Side-chain swaps in a nanobody against a Microbacterium KfrA domain protein

An arginine on a helix, with a glutamate on one side of it and alanines a turn away, marks the site where this nanobody is modelled. The target is a KfrA N-terminal DNA-binding domain-containing protein from an unclassified Microbacterium. Every structure and outcome here comes from prediction, so the effects on binding are informed guesses and none has been measured.

Target sequence: MSIKPAAVSDDVFERVLAAIEVMAGSATLRRTKREIEKVAGLAHATVARAFAQDLREPTRYAINERFNALQGETGGLSAEGVEERNKDEQLEQGKERIKVLEGERAVHLQTIYALWLASQPDQSAAPIVRIKRPRSPNLQ

Starting nanobody: QVQLQESGGGLVQPGGSLRLSCAASGDDFVIIRMGWYRQSPGKQRELVATIGILGITKHVYSVKGRFTISRENAKNAWYLQMNSLKPEDTGVYYCHAKLLPGGDSWGQGTQVTVSS

Here is the predicted structure of the unmutated complex.
């Protein structure tokens, strides 16, 4: 015969809820259940039981609903972590845009050269030796 | 830490009213439950009323319907409105805060005397 586990107290739910609100107001705290354990000063098993109980028998504290709203699309990152991810994404997008623009520049240079060739009369009467090496940088 | 300061106690006739106030101050504190306790001469300190993080109140039976606990979260303050006071309500009233992640803070107490 197994002993029925004790119901989670109102004190535990209040501490979990307070932790969620502290985390919502913090730029640095991660938005995870592990962080709730630290902020609320509760054991992992106690927090797990509170969330499980709230899921089975929704309480006035609604900690599952509130935690899901807190976490949102952050993946558990803090507000600072989300901002850093966004900056990293913007940097990567910028790198890709530069790559695209460099490709377009190459095409434009090919087009300019082709137009230049098409506009050239065949005027090479004197023997001119064309040197493939780049010219000195002090000339454009 | 947190310091609690009560105010609003005094002498009042039976049937009268008083409003107690408690203000919390300090650095880096979170209060999860606010309360009022009282200690009558020759008795142990007893709970009067509490208000939790969701605003849910609890009152001891002897004051139910006469006393109302309330809070003002923006000011870190809570109040006890005491109506229809009786001589049995005489005592020292203490504000109390339950803190996160744990611990309690207490005020120094304010005297409430109800006498004809």
């Amino acid at each position: 015969m197994s002993i029925k586990p004790a119901a989670v107290s109102d004190d535990v739910f209040e501490r979990v809820l307070a932790a969620i609100e502290v985390m919502a107001g913090s730029a640095t705290l991660r938005r995870t259940k592990r962080e709730i354990e630290k902020v609320a000063g509760l054991a992992h098993a106690t927090v797990a039981r509170a969330f499980a109980q709230d899921l089975r028998e929704p309480t006035r504290y609604a900690i599952n609903e509130r935690f899901n709203a807190l976490q949102g699309e952050t993946g558990g990152l803090s507000a600072e972590g989300v901002e850093e991810r966004n900056k990293d994404e913007q940097l990567e997008q910028g790198k890709e845009r530069i790559k695209v623009l460099e490709g377009e520049r190459a095409v434009h240079l090919q087009t300019i050269y082709a137009l230049w060739l098409a506009s050239q009369p065949d005027q090479s009467a004197a023997p001119i030796v064309r040197i493939k090496r780049p010219r000195s940088p002090n000339l454009q | 830490q947190v310091q609690l300061q009560e105010s609003g106690g005094g002498l009042v006739q039976p049937g009268g009213s008083l409003r107690l106030s408690c203000a919390a101050s300090g650095d880096d504190f979170v209060i999860i439950r606010m309360g009022w306790y009282r200690q009558s001469p020759g008795k142990q300190r007893e709970l009067v009323a509490t208000i939790g993080i969701l605003g849910i109140t609890k009152h001891v039976y002897s004051v139910k319907g006469r006393f109302t606990i309330s809070r003002e979260n923006a000011k870190n303050a809570w109040y006890l409105q005491m109506n229809s006071l009786k001589p049995e309500d005489t005592g020292v009233y203490y504000c109390h805060a339950k803190l996160l992640p744990g611990g309690d803070s207490w005020g120094q107490g304010t005297q409430v005397t109800v006498s004809s």

Residues are numbered sequentially along each chain, without an antibody numbering scheme. The arginine is the target's Arg15, and its helix also carries Asp10, Asp11, Glu14, Leu17, Ala18, Ala19, Glu21 and Val22. Val39 and Ala40 lie on another helix, and Arg60 and Tyr61 on a loop. Each trial makes one swap in the template, meaning the best design so far, and is compared with it.

Trial 1, L100F in CDR3, ranks worse. The binder's Leu100 nestles against the target's Arg15, Ala18, Val39 and Ala40, bridging two helices. With phenylalanine, the complex has no reliable predicted arrangement. The ring is still hydrophobic, but may be too broad and rigid for this spot.

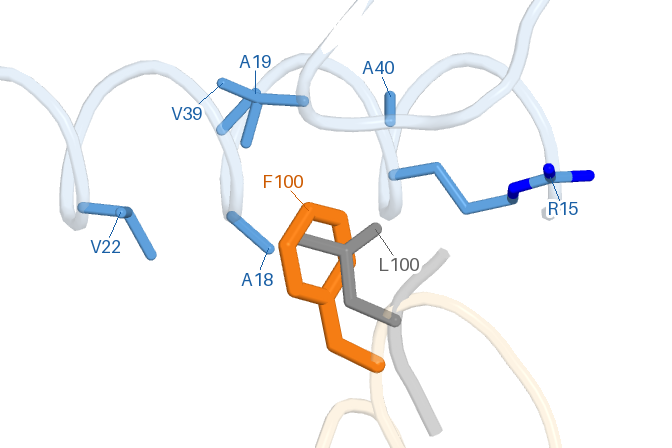
L100F near the target's Arg15, Ala18, Val39 and Ala40, with the old side chain in gray, the new one in orange and target residues in blue. Dashes in these pictures mark polar contacts in a single prediction; only those that persist from model to model count as bonds in the text.

In trial 2, L100Y underperforms by a wide margin in silico. The binder's placement is again uncertain, so no new contacts can be read. Tyrosine presumably shares the shape problem of phenylalanine and adds a hydroxyl that is costly to bury among nonpolar groups.

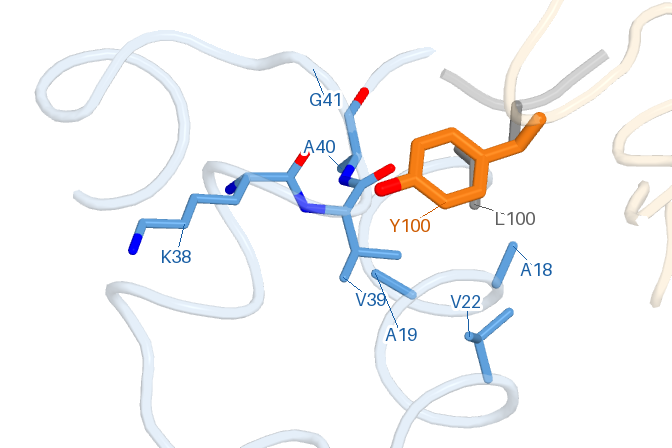
L100Y laid onto the earlier design's pose, near the target's Ala18, Val22, Val39 and Ala40.

Trial 3, L100S, ranks far worse, also without a dependable pose. Serine is small and polar and would leave most of leucine's space empty. Together, these swaps suggest that the position needs a medium-sized aliphatic side chain. Leu100 stays.

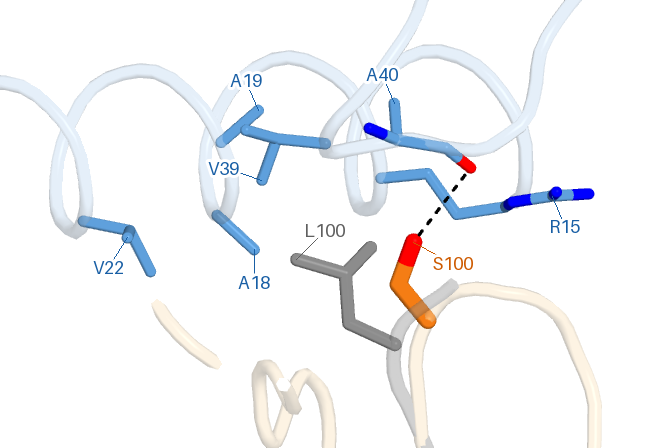
L100S near the target's Arg15, Ala18, Val39 and Ala40.

Trial 4, I56E in CDR2, leaves the ranking about level. The binder's Ile56 rests against the target's Arg60, and glutamate keeps that contact while adding a salt bridge. However, it also puts negative charge near the target's Glu14, and the binder's Lys58 loses its salt bridge to Asp10. The gain and the costs plausibly cancel, and the template keeps isoleucine.

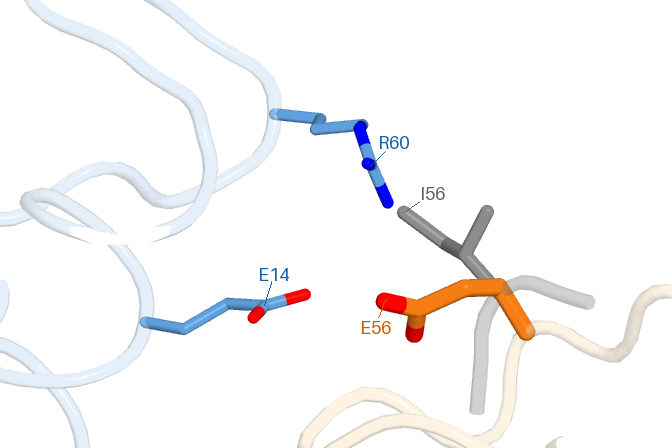
I56E with the target's Glu14 and Arg60.

Trial 5, L54F in CDR2, is predicted to destabilize the complex severely. The binder's Leu54 fits against the target's Leu17, Arg60 and Tyr61, where helix meets loop. The phenylalanine variant cannot be placed with confidence, perhaps because the ring is too bulky for that junction.

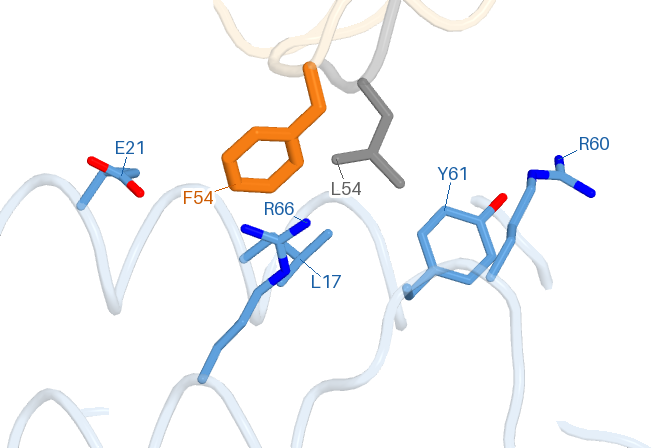
L54F near the target's Leu17, Arg60 and Tyr61.

For trial 6, I53V in CDR2, the ranking is worse. The binder's Ile53 lies along the target helix, touching Glu14, Leu17 and Ala18. Valine is just one carbon smaller, yet the pose becomes uncertain, which hints that isoleucine's extra reach matters.

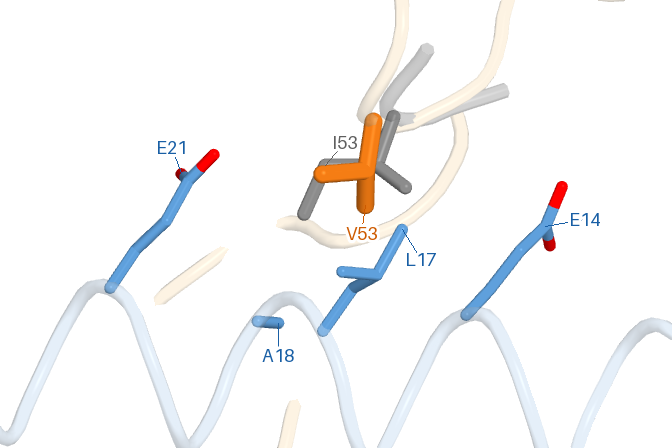
I53V beside the target's Glu14, Leu17, Ala18 and Glu21.

Trial 7, L54T, underperforms heavily in silico and gives no trustworthy pose. Threonine is shorter and more polar than leucine, and probably cannot cover the target's Leu17 and Tyr61. With both a larger and a smaller residue faring badly, this looks like a close fit, and Leu54 remains.

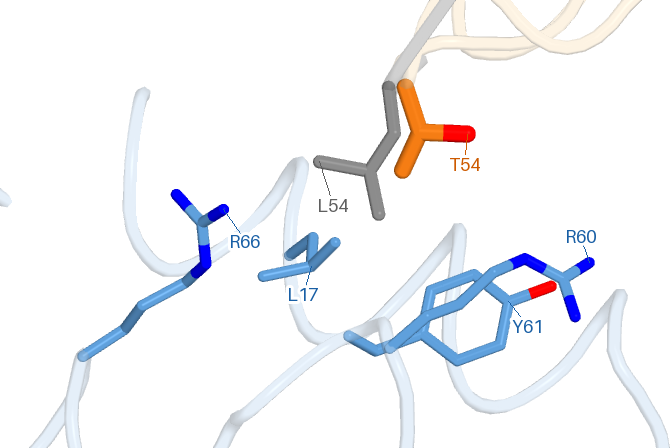
L54T near the target's Leu17, Arg60 and Tyr61.

In trial 8, K98Y in CDR3 ranks far worse. The binder's Lys98 only grazes the target's Asp11, and the variant has no well-defined placement, so the contacts do not explain the size of the drop. Lysine might supply useful positive charge near an acidic patch, or help to shape its own loop.

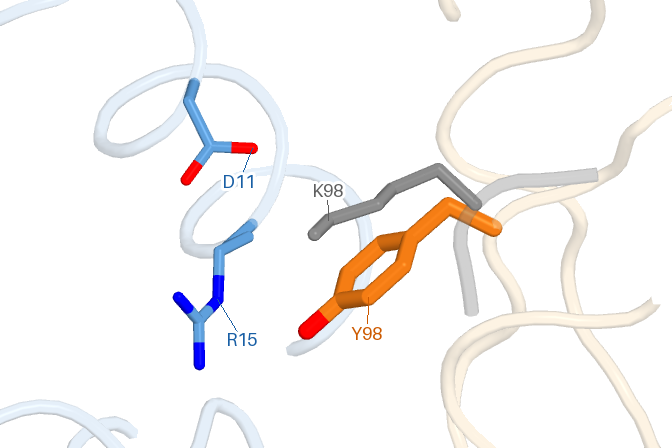
K98Y with the target's Asp11 and Arg15.

Trial 9, I32T in CDR1, outperforms the template in silico. The binder's Ile32 touches the target's Arg15 and Ala18, whereas threonine touches only Arg15, and the binder's Arg33 also gives up its salt bridge to Asp11. These losses do not account for the gain. Possibly a smaller, more polar residue sits more comfortably beside the charged part of the helix. Thr32 enters the template.

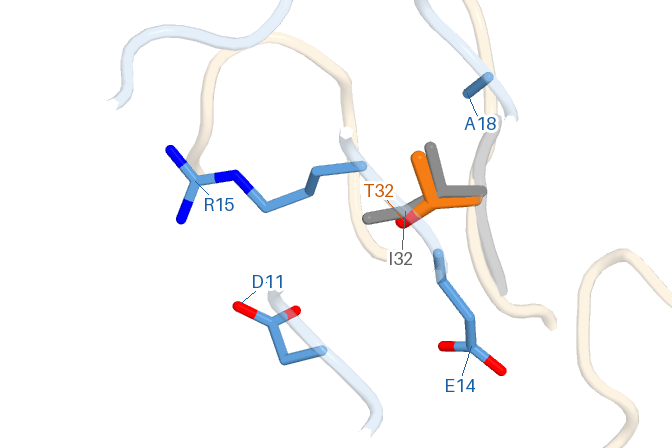
I32T with the target's Asp11, Glu14, Arg15 and Ala18.

Trial 10, R33L in CDR1, is predicted to destabilize the complex greatly. In the template, the binder's Arg33 forms a salt bridge with the target's Glu14. Leucine cannot pair with a carboxylate, and the variant finds no convincing pose. The charge pair likely helps anchor the binder, and Arg33 is retained.

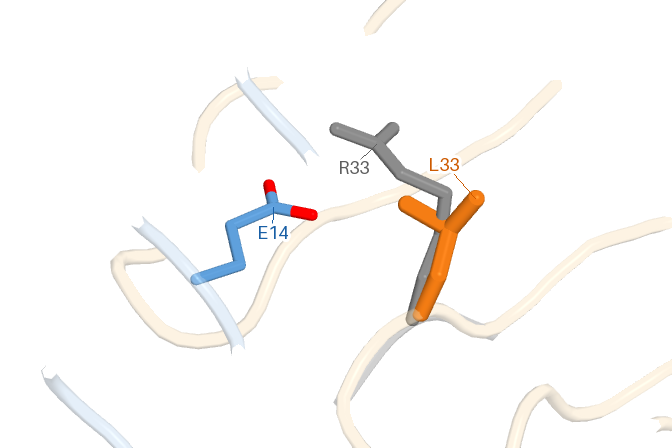
R33L laid onto the earlier design's pose, with the target's Glu14.

With P101F in CDR3, trial 11 ranks far worse. The binder's Pro101 accepts a hydrogen bond from the target's Arg15 through its backbone carbonyl. Phenylalanine has that carbonyl too, but the predicted arrangement becomes unreliable. Its large ring may crowd the target around Val39 and Ala40 or shift the loop.

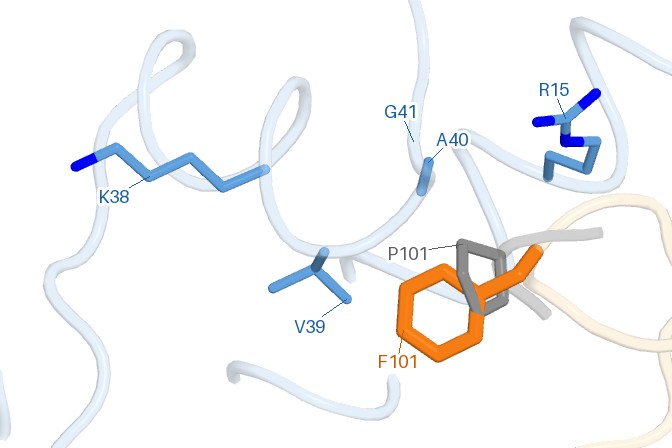
P101F near the target's Arg15, Val39 and Ala40.

Trial 12, V30F in CDR1, underperforms badly in silico. The binder's Val30 makes a small hydrophobic contact with the target's Val22. No clear pose emerges with phenylalanine, which may need more room than this edge of the site offers. The template keeps Val30.

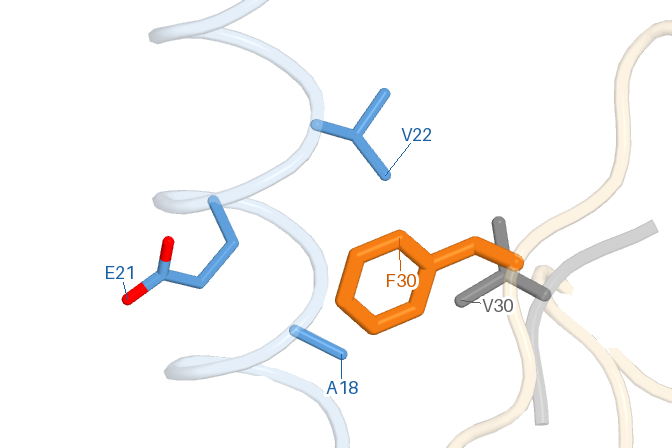
V30F near the target's Ala18, Glu21 and Val22.

Trial 13, G52N in CDR2, is predicted to stabilize the complex. The binder's Gly52 has no side chain and hardly reaches the target's Glu14. Asparagine lies against Glu14 and hydrogen bonds to both it and the target's Tyr61. A short, neutral amide seems well suited to filling this gap between polar groups. Asn52 joins Thr32 in the template.

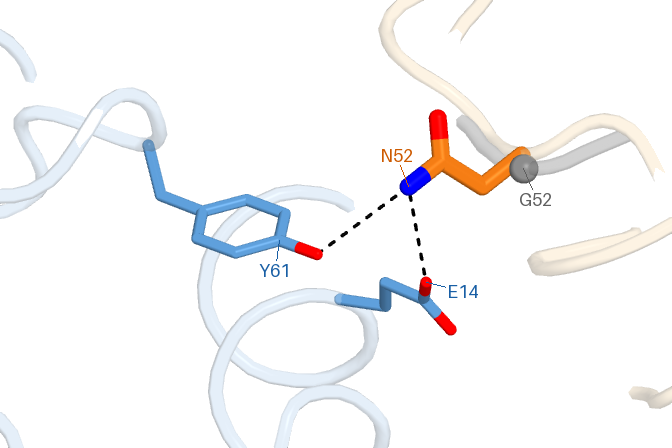
G52N with the target's Glu14 and Tyr61.

In trial 14, D28N in CDR1 makes no appreciable difference to the ranking. Neither aspartate nor asparagine holds a lasting contact with the target, so removing the charge here probably matters little. The binder keeps Asp28.

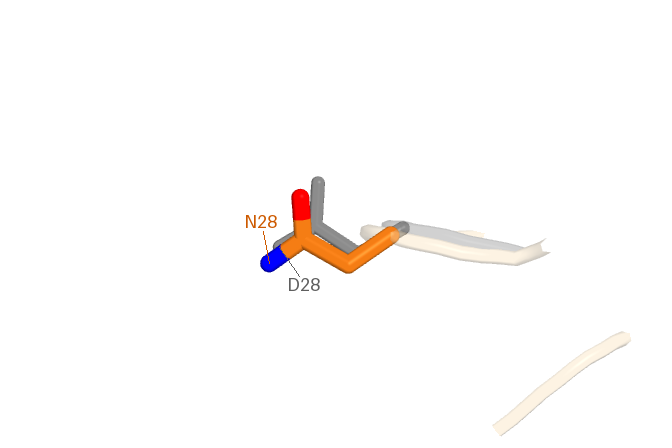
D28N, with no target residue close enough to be drawn.

Trial 15 repeats I53V on the current template, and it ranks worse. Here the binder's Ile53 touches the target's Leu17, Ala18 and Glu21, while valine reaches only Leu17. The lost coverage supports the reading from trial 6, that the longer side chain is needed to lie along the helix. Ile53 stays.

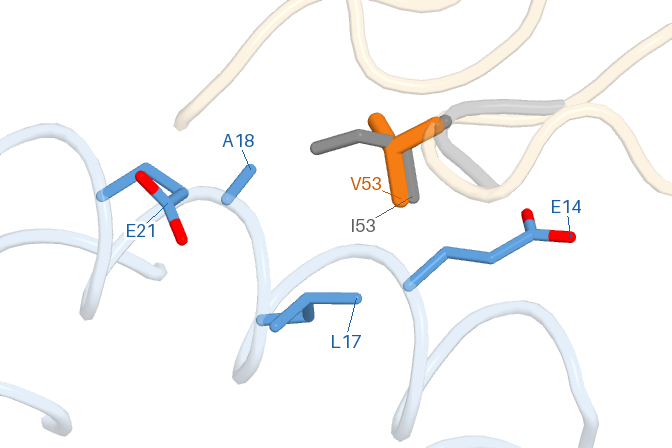
I53V beside the target's Glu14, Leu17, Ala18 and Glu21.

Trial 16, P101Q, ranks better and is carried forward. In this template the binder's Pro101 has its backbone hydrogen bond to the target's Arg15 and also leans on Ala40. Glutamine keeps the bond, drops the Ala40 contact and adds a hydrogen bond to the backbone of the target's Val39. Elsewhere, the binder's Leu100 gains a backbone hydrogen bond to Arg15 and a contact with Ala19, Thr32 now touches Glu14, and Val30 leaves Val22. Given the result with phenylalanine, removing proline is unlikely to be enough on its own. A slender, flexible side chain with a polar tip appears to be what helps.

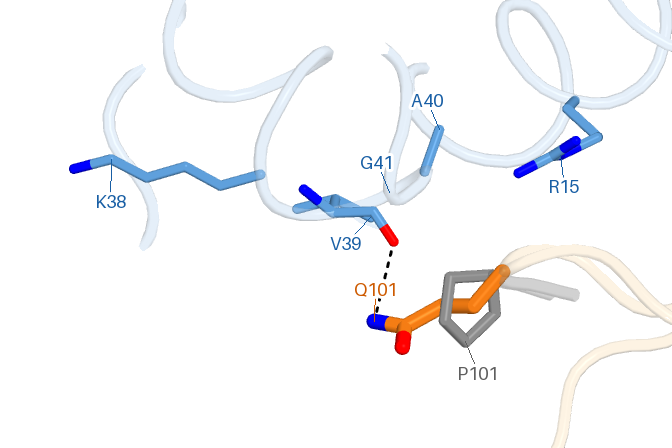
P101Q with the target's Arg15, Val39 and Ala40.

The best design overall carries I32T, G52N and P101Q. It ranks far better than the starting nanobody, although its predicted interface is only moderately confident.

Final nanobody: QVQLQESGGGLVQPGGSLRLSCAASGDDFVITRMGWYRQSPGKQRELVATINILGITKHVYSVKGRFTISRENAKNAWYLQMNSLKPEDTGVYYCHAKLLQGGDSWGQGTQVTVSS

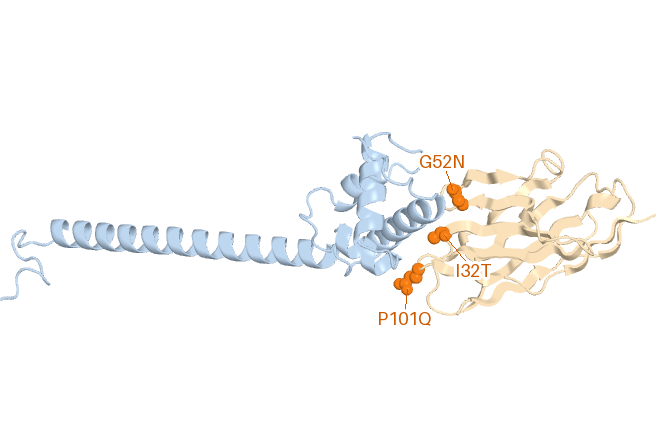
The whole final complex, with the target in pale blue, the binder in pale orange and the side chains that differ from the start as orange spheres.

For this target, the predictions favor closely fitted aliphatic side chains at three binder positions. Leu100 sits between the target's Arg15, Ala18, Ala19 and Ala40, Ile53 runs along the helix from Glu14 to Glu21, and Leu54 meets Leu17 and Tyr61. Around these, they favor polar partners for the target's polar groups: Arg33 and Asn52 for Glu14, and a small threonine at position 32 beside Glu14 and Arg15. In CDR3, the backbone at positions 100 and 101 bonds to the target's Arg15, and glutamine at 101 reaches the backbone of Val39. The binder's Lys58 pairs with Asp10, though that was never tested directly, and Lys98 seems worth keeping despite its slight contact.

The predictions disfavor the aromatic rings tried at binder positions 30, 54, 98, 100 and 101, shorter side chains at 53, 54 and 100, and replacing Arg33 with leucine. A new salt bridge from position 56 to the target's Arg60 brings no predicted benefit when it also places an acid near Glu14.